Mutations at the Interface of a Minibinder for a CxxC Motif-Containing Protein

The target is a CxxC motif-containing protein from Oceanotoga, and the sequence shown may be one domain of it: MVKLTCIVCPNSCELNIEKEKNEYIITGNKCKRGYYFALNELKDPRRTICTTIKTIFKDKPRLSVKTNSEVPKNKIFEIMQNINKFILKEKIEPGSIVLKNVCNTGVDIITTDEIE
The starting minibinder, which serves as the first parent sequence, is: GRKVEFRELEAGGSLAEEVKKIIEVLKEWAKSDADILLILLKSSKGRRLSAKAIREELAKAMARQPELWDIAFQVNQDKDENVVFIEIYKMN
All structures and binding changes described here are a computer model's predictions; none has been measured.

1. What happens to the binder when A63N, in helix 2, is combined with F73V, in strand 3? Result: the modelled interface deteriorates greatly, and the parent sequence stays as it is. N63 still rests against the target's R62, as A63 does, and adds a hydrogen bond to the target's D113. V73 keeps both the backbone pairing and the side-chain contact with the target's C50. The binder's K60, however, loses its contact with D113. Valine is smaller than phenylalanine and not aromatic, so a thinner cover over C50 may be part of the cost, though the pair was tested only together.

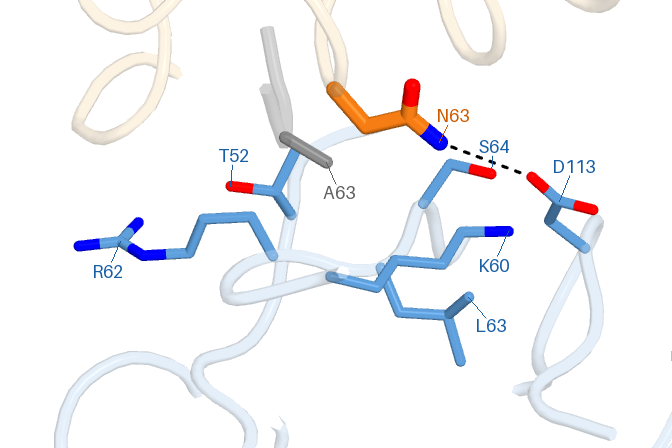
Close-up of A63N, with the old side chain in gray, the new one in orange and target residues, including R62 and D113, in blue. The close-ups each come from a single predicted structure, whose polar contacts are dashed; the discussion ignores those that don't recur across predictions.

2. Does it matter if E8G, in strand 1, is joined by F85Y, in strand 4? Result: the pair is predicted to be harmless, but it brings no gain, so the parent sequence is kept. Neither E8 nor G8 has a lasting contact with the target. F85 has none either, and Y85 only grazes the target's N40. Elsewhere, the backbone of the binder's W69 loses its hydrogen bonds to the target's T52 and R62. The added hydroxyl probably finds too little nearby to change the balance.

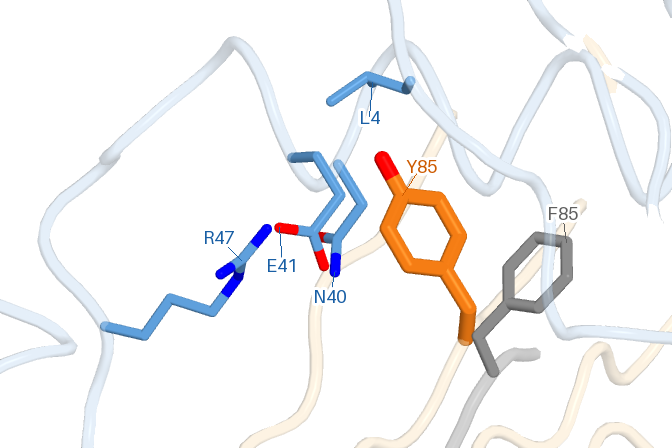
Close-up of F85Y beside the target's L4, N40, E41 and R47.

3. Helix 2 carries both K60R and A63Y in this trial; can it take a larger side chain at 63? Result: the complex is predicted to bind about as well as before, and the parent sequence is unchanged. The binder's K60 touches the target's D113, a contact that R60 does not keep. Y63 covers more than A63 did, reaching the target's K60 as well as R62. The binder also shifts on the target: I36 now meets F77, Y89 meets M80, and E87 forms a salt bridge with R47. The likeliest reading is that new contacts offset the lost one.

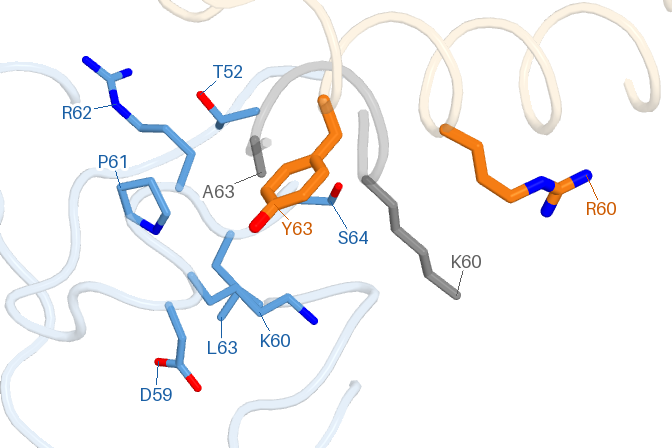
Close-up of A63Y and K60R on the binder, with the target's own K60, P61, R62 and D59 among the residues drawn.

4. What does a hydroxyl on the first strand do, when F6Y is paired with Q65E in a loop? Result: no real change is computed, favorable or unfavorable, and the parent sequence remains. F6 has no lasting contact, whereas Y6 lies against the target's V8 and R33. Position 65 is away from the target with either side chain. The W69 backbone again loses its hydrogen bonds to T52 and R62, which may cancel what Y6 adds.

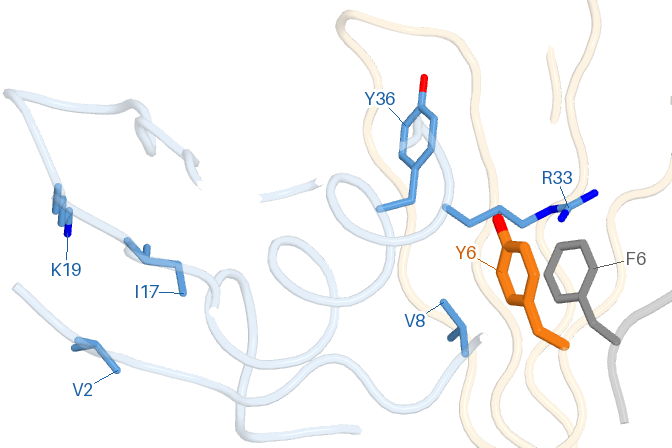
Close-up of F6Y near the target's V8, R33 and Y36.

5. Now F6Y returns, this time with M91L in the loop near the binder's end; is the answer different? Result: the modelled interface improves, and this double mutant becomes the new parent sequence. Y6 again touches V8 and R33. M91 touches only the target's M80, while L91 reaches F77, M80 and Q81. Nearby, D70 now meets N84 and Y89 meets M80, although the W69 backbone hydrogen bonds are lost once more. Leucine's compact, greasy side chain plausibly suits the F77 and M80 surface, but neither mutation was tested alone.

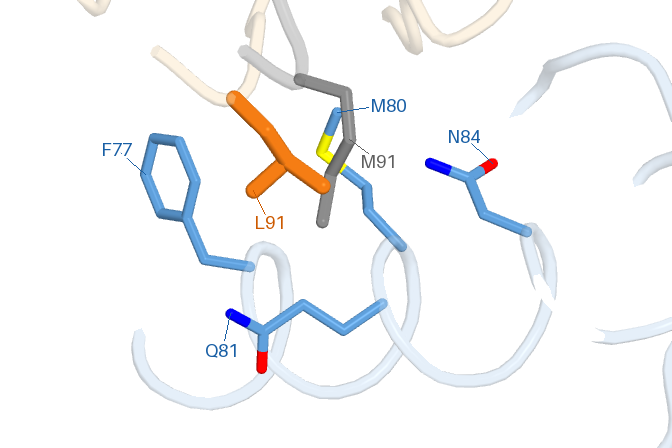
Close-up of M91L beside the target's F77, M80, Q81 and N84.

6. How sensitive are strands 2 and 4 to small changes of shape, as in L38I + E87D? Result: the pair is predicted to be harmless, and the parent sequence stays. L38 only skims the target's F37 and N40; I38 settles against F37. E87 holds a salt bridge with the target's K73, while D87 bridges to R47 instead and hydrogen-bonds to N40. Both acids lie uncomfortably near the target's E41. Keeping a negative charge at 87 may be what makes the exchange tolerable, even though Y6 loses R33.

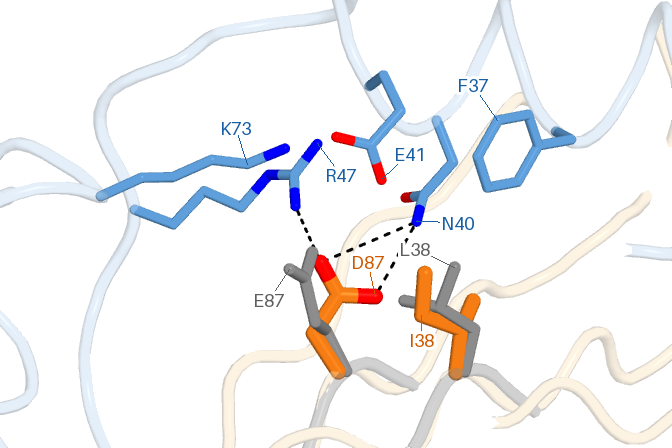
Close-up of E87D and L38I, with the target's F37, N40, E41, R47 and K73.

7. Can oily side chains replace an acid and an aromatic ring, through D70I in a loop and F73M in strand 3? Result: the double mutant is predicted to bind worse, so the parent sequence is retained. D70 has a salt bridge with the target's R62 and touches N84; I70 merely brushes M80. M73 keeps both the backbone pairing and the side-chain contact with C50. The W69 backbone regains a hydrogen bond to R62, but K60 loses D113 and L91 loses F77. An uncharged side chain cannot replace the charge pairing with R62, a likely contributor to the loss.

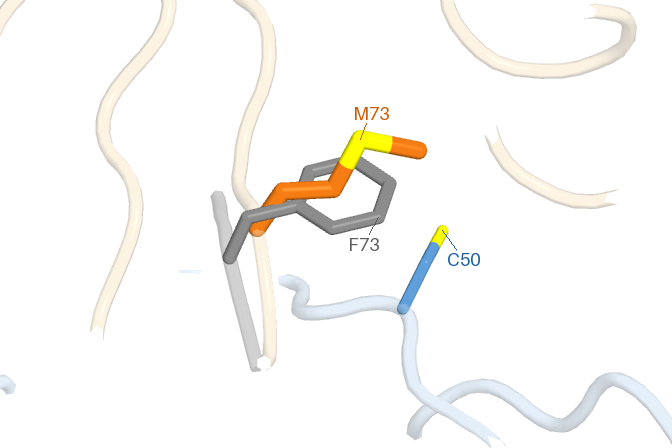
Close-up of F73M next to the target's C50.

8. What if both mutations remove or reverse a charge, as E8I and K60E do? Result: the modelled interface neither improves nor deteriorates appreciably, and the parent sequence is kept. E8 grazes the target's R33, and I8 touches nothing. K60 lies against D113, but E60 does not, as might be expected of two acids. The binder shifts, bringing D35 onto F77 while Y6 leaves R33 and A63 leaves R62. These contacts do not explain why the prediction holds steady.

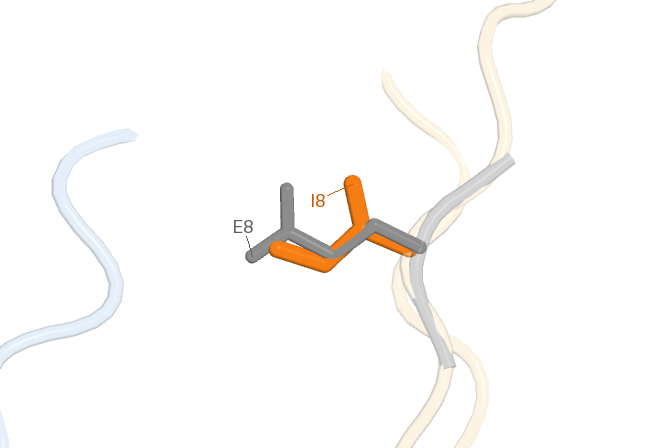
Close-up of E8I, with the old binder laid onto the new pose and no target residue close enough to be drawn.

9. Is there room for two large aromatics side by side, I71W in a loop and A72F in strand 3? Result: they are computed to be neither favorable nor unfavorable, and the parent sequence stands. W71 keeps the backbone hydrogen bond that I71 makes to the target's T51. A72 touches only M80, whereas F72 spreads over I49, I76, F77 and M80. Y89, however, gives up I76, F77 and M80. The bulky F72 seems to take over a surface that Y89 already served, so little is gained.

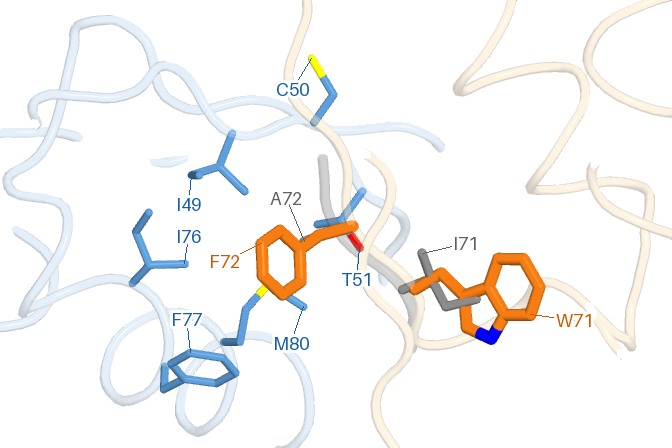
Close-up of A72F and I71W, with the target's I49, T51, I76, F77 and M80 among the residues drawn.

10. What is lost if Y6F takes away a hydroxyl and E87A takes away a charge? Result: the pair is predicted to be harmful, and the parent sequence remains. F6 still touches V8 and R33, just as Y6 does. A87 touches nothing, so the salt bridge from E87 to the target's K73 is gone, along with the strain near E41. L91 trades F77 for N84, and D70 loses N84. The missing charge at 87 is a reasonable suspect, since alanine cannot pair with lysine.

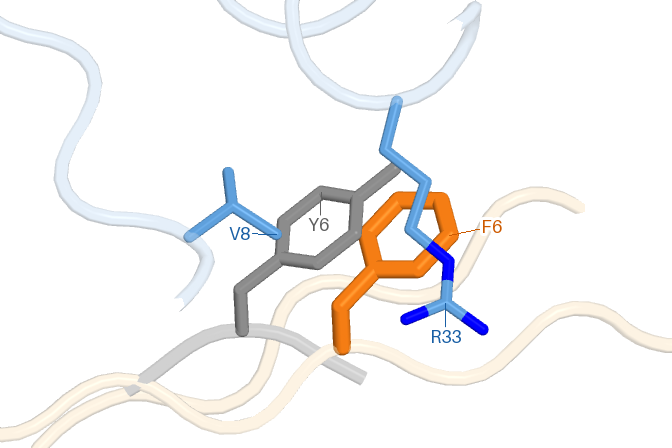
Close-up of Y6F beside the target's V8 and R33.

11. Can mutations at the margins matter, with E8P in strand 1 and E56L in helix 2? Result: the double mutant is predicted to bind better and becomes the new parent sequence. E8 only grazes R33 and P8 touches nothing; E56 has no lasting contact and L56 just skims the target's T112. The larger differences lie elsewhere, as the binder shifts: L38 meets T5, F85 meets I7, and the N76 side chain hydrogen-bonds to the backbone of I7, while Y6 loses R33. The direct contacts of the two new residues do not explain the gain.

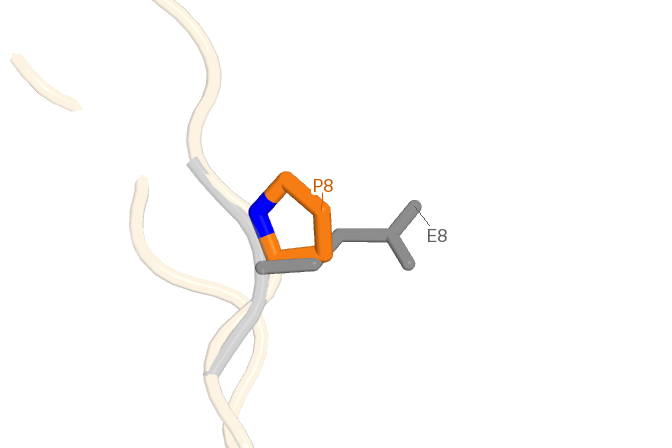
Close-up of E8P, with the old binder laid onto the new pose and no target residue close enough to be drawn.

12. With F85 now against the target's I7 and C9, how does F85M fare alongside K90L in the neighboring loop? Result: the modelled interface deteriorates, and the parent sequence is unchanged. M85 keeps I7 but loses C9. L90 skims F77 and M80 exactly as K90 does. The W69 backbone gains a hydrogen bond to R62, while L91 loses F77. Methionine lacks the broad aromatic face of phenylalanine, which may explain the thinner cover here.

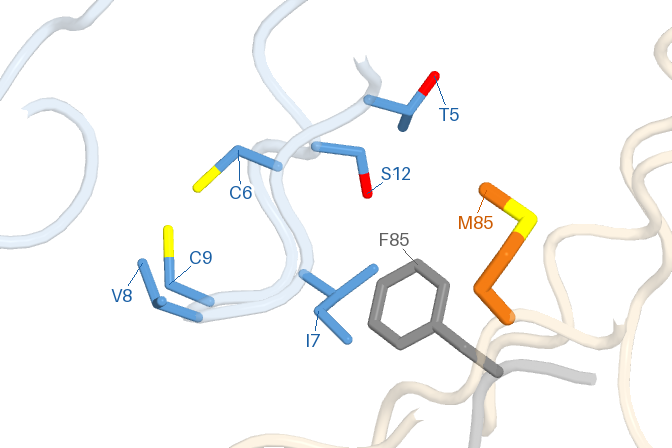
Close-up of F85M near the target's C6, I7, V8 and C9.

13. Does an aromatic ring serve at the binder's end, when L91Y is combined with R55I in helix 2? Result: the pair is computed to be strongly unfavorable, and the parent sequence stays. I55 still touches C50, as R55 does. L91 covers F77, M80 and Q81, but Y91 keeps only M80. Tyrosine is larger and more polar than leucine and probably fits this greasy spot less well, though the loss of charge at 55 could also contribute.

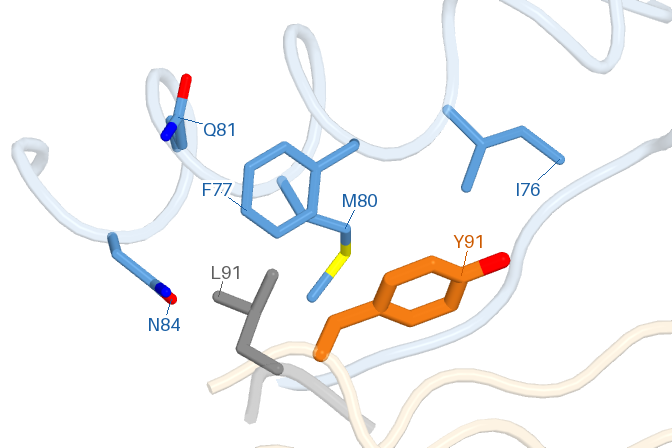
Close-up of L91Y, with the target's I76, F77, M80, Q81 and N84.

14. What do A72N and F73W do to the middle of strand 3? Result: they are predicted to be very harmful, and the parent sequence is kept. N72 still touches M80, as A72 does. W73 keeps the backbone pairing with C50 but loses the side-chain contact that F73 makes. The damage extends further: R2 leaves F77, L38 leaves T5 and N76 loses its hydrogen bond to I7, against one regained backbone hydrogen bond from W69 to R62. Tryptophan may simply be too large beside C50.

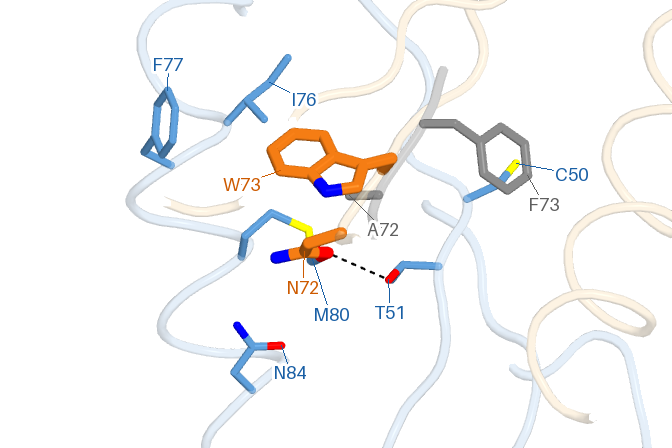
Close-up of F73W and A72N, with the old binder laid onto the new pose and the target's C50, T51, F77 and M80 among the residues drawn.

15. Two more polar residues arrive together, V4E in strand 1 and Q74S in strand 3; do they help or hurt? Result: the modelled interface improves, and the pair is carried into a new parent sequence. Neither V4 nor E4 has a lasting contact with the target. S74 still touches R47, as Q74 does, despite being shorter. N76 even loses its hydrogen bond to the backbone of I7. The contacts offer no clear reason for the gain.

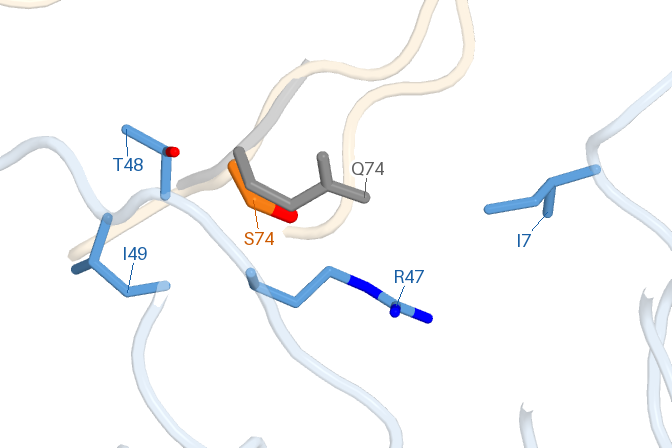
Close-up of Q74S near the target's I7, R47, T48 and I49.

16. Can a charge replace a ring in F85R while Y89F, also in strand 4, drops a hydroxyl? Result: the double mutant is predicted to bind about equally well, so the parent sequence stays in place. F85 covers I7 and C9; R85 instead forms a salt bridge with the target's E41, though it also sits near the like-charged R47. F89 keeps all of Y89's contacts, with I76, F77 and M80. S74 gains a hydrogen bond to the backbone of T48, while L38 loses T5 and V83 loses P10. The new charge pairing may make up for the lost greasy contact.

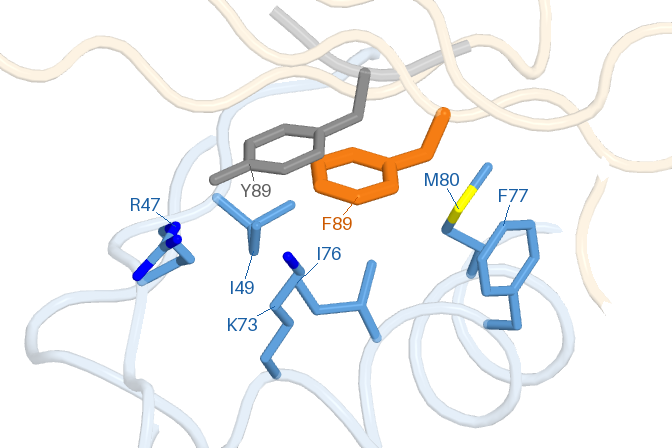
Close-up of Y89F, with the target's I76, F77 and M80 among the residues drawn.

The best design overall is therefore the parent sequence left by trial 15, carrying V4E, F6Y, E8P, E56L, Q74S and M91L, and it is predicted to bind far better than the starting design: GRKEEYRPLEAGGSLAEEVKKIIEVLKEWAKSDADILLILLKSSKGRRLSAKAIRLELAKAMARQPELWDIAFSVNQDKDENVVFIEIYKLN

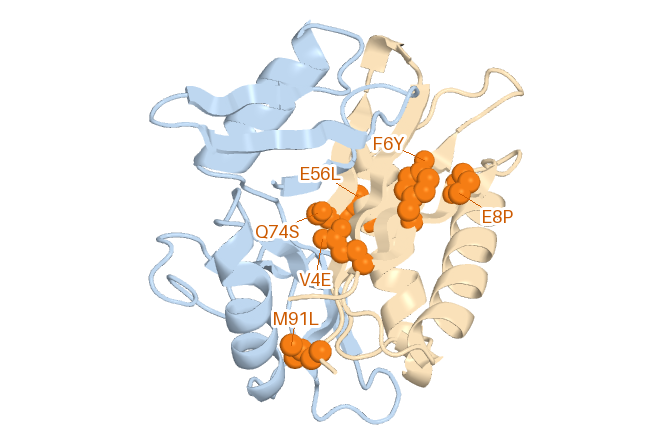
The whole final complex, with the target in pale blue, the binder in pale orange and the side chains that differ from the start shown as orange spheres.

What does this target want from a binder? The predictions favor a greasy cover over F77 and M80. Leucine at 91 and an aromatic at 89 provide it, with small A72 leaving room for Y89; tyrosine at 91 is best avoided. Beside C50, they favor phenylalanine at 73: valine, methionine and tryptophan all appeared in pairs that fared worse, although no trial isolates them. At 85, phenylalanine suits I7 and C9 better than methionine seems to, while arginine is tolerated in its pairing.

Charge matters around this surface. The predictions favor an acid at 70 facing R62, and an acid at 87 facing K73 and R47; the pairs that removed either charge did worse. Position 60 looks more forgiving, since its contact with D113 can vanish without a predicted penalty. So can the W69 backbone hydrogen bonds. The gains that came with changes at 4, 8, 56 and 74 remain unexplained by contacts, and are better treated as leads to test singly than as rules.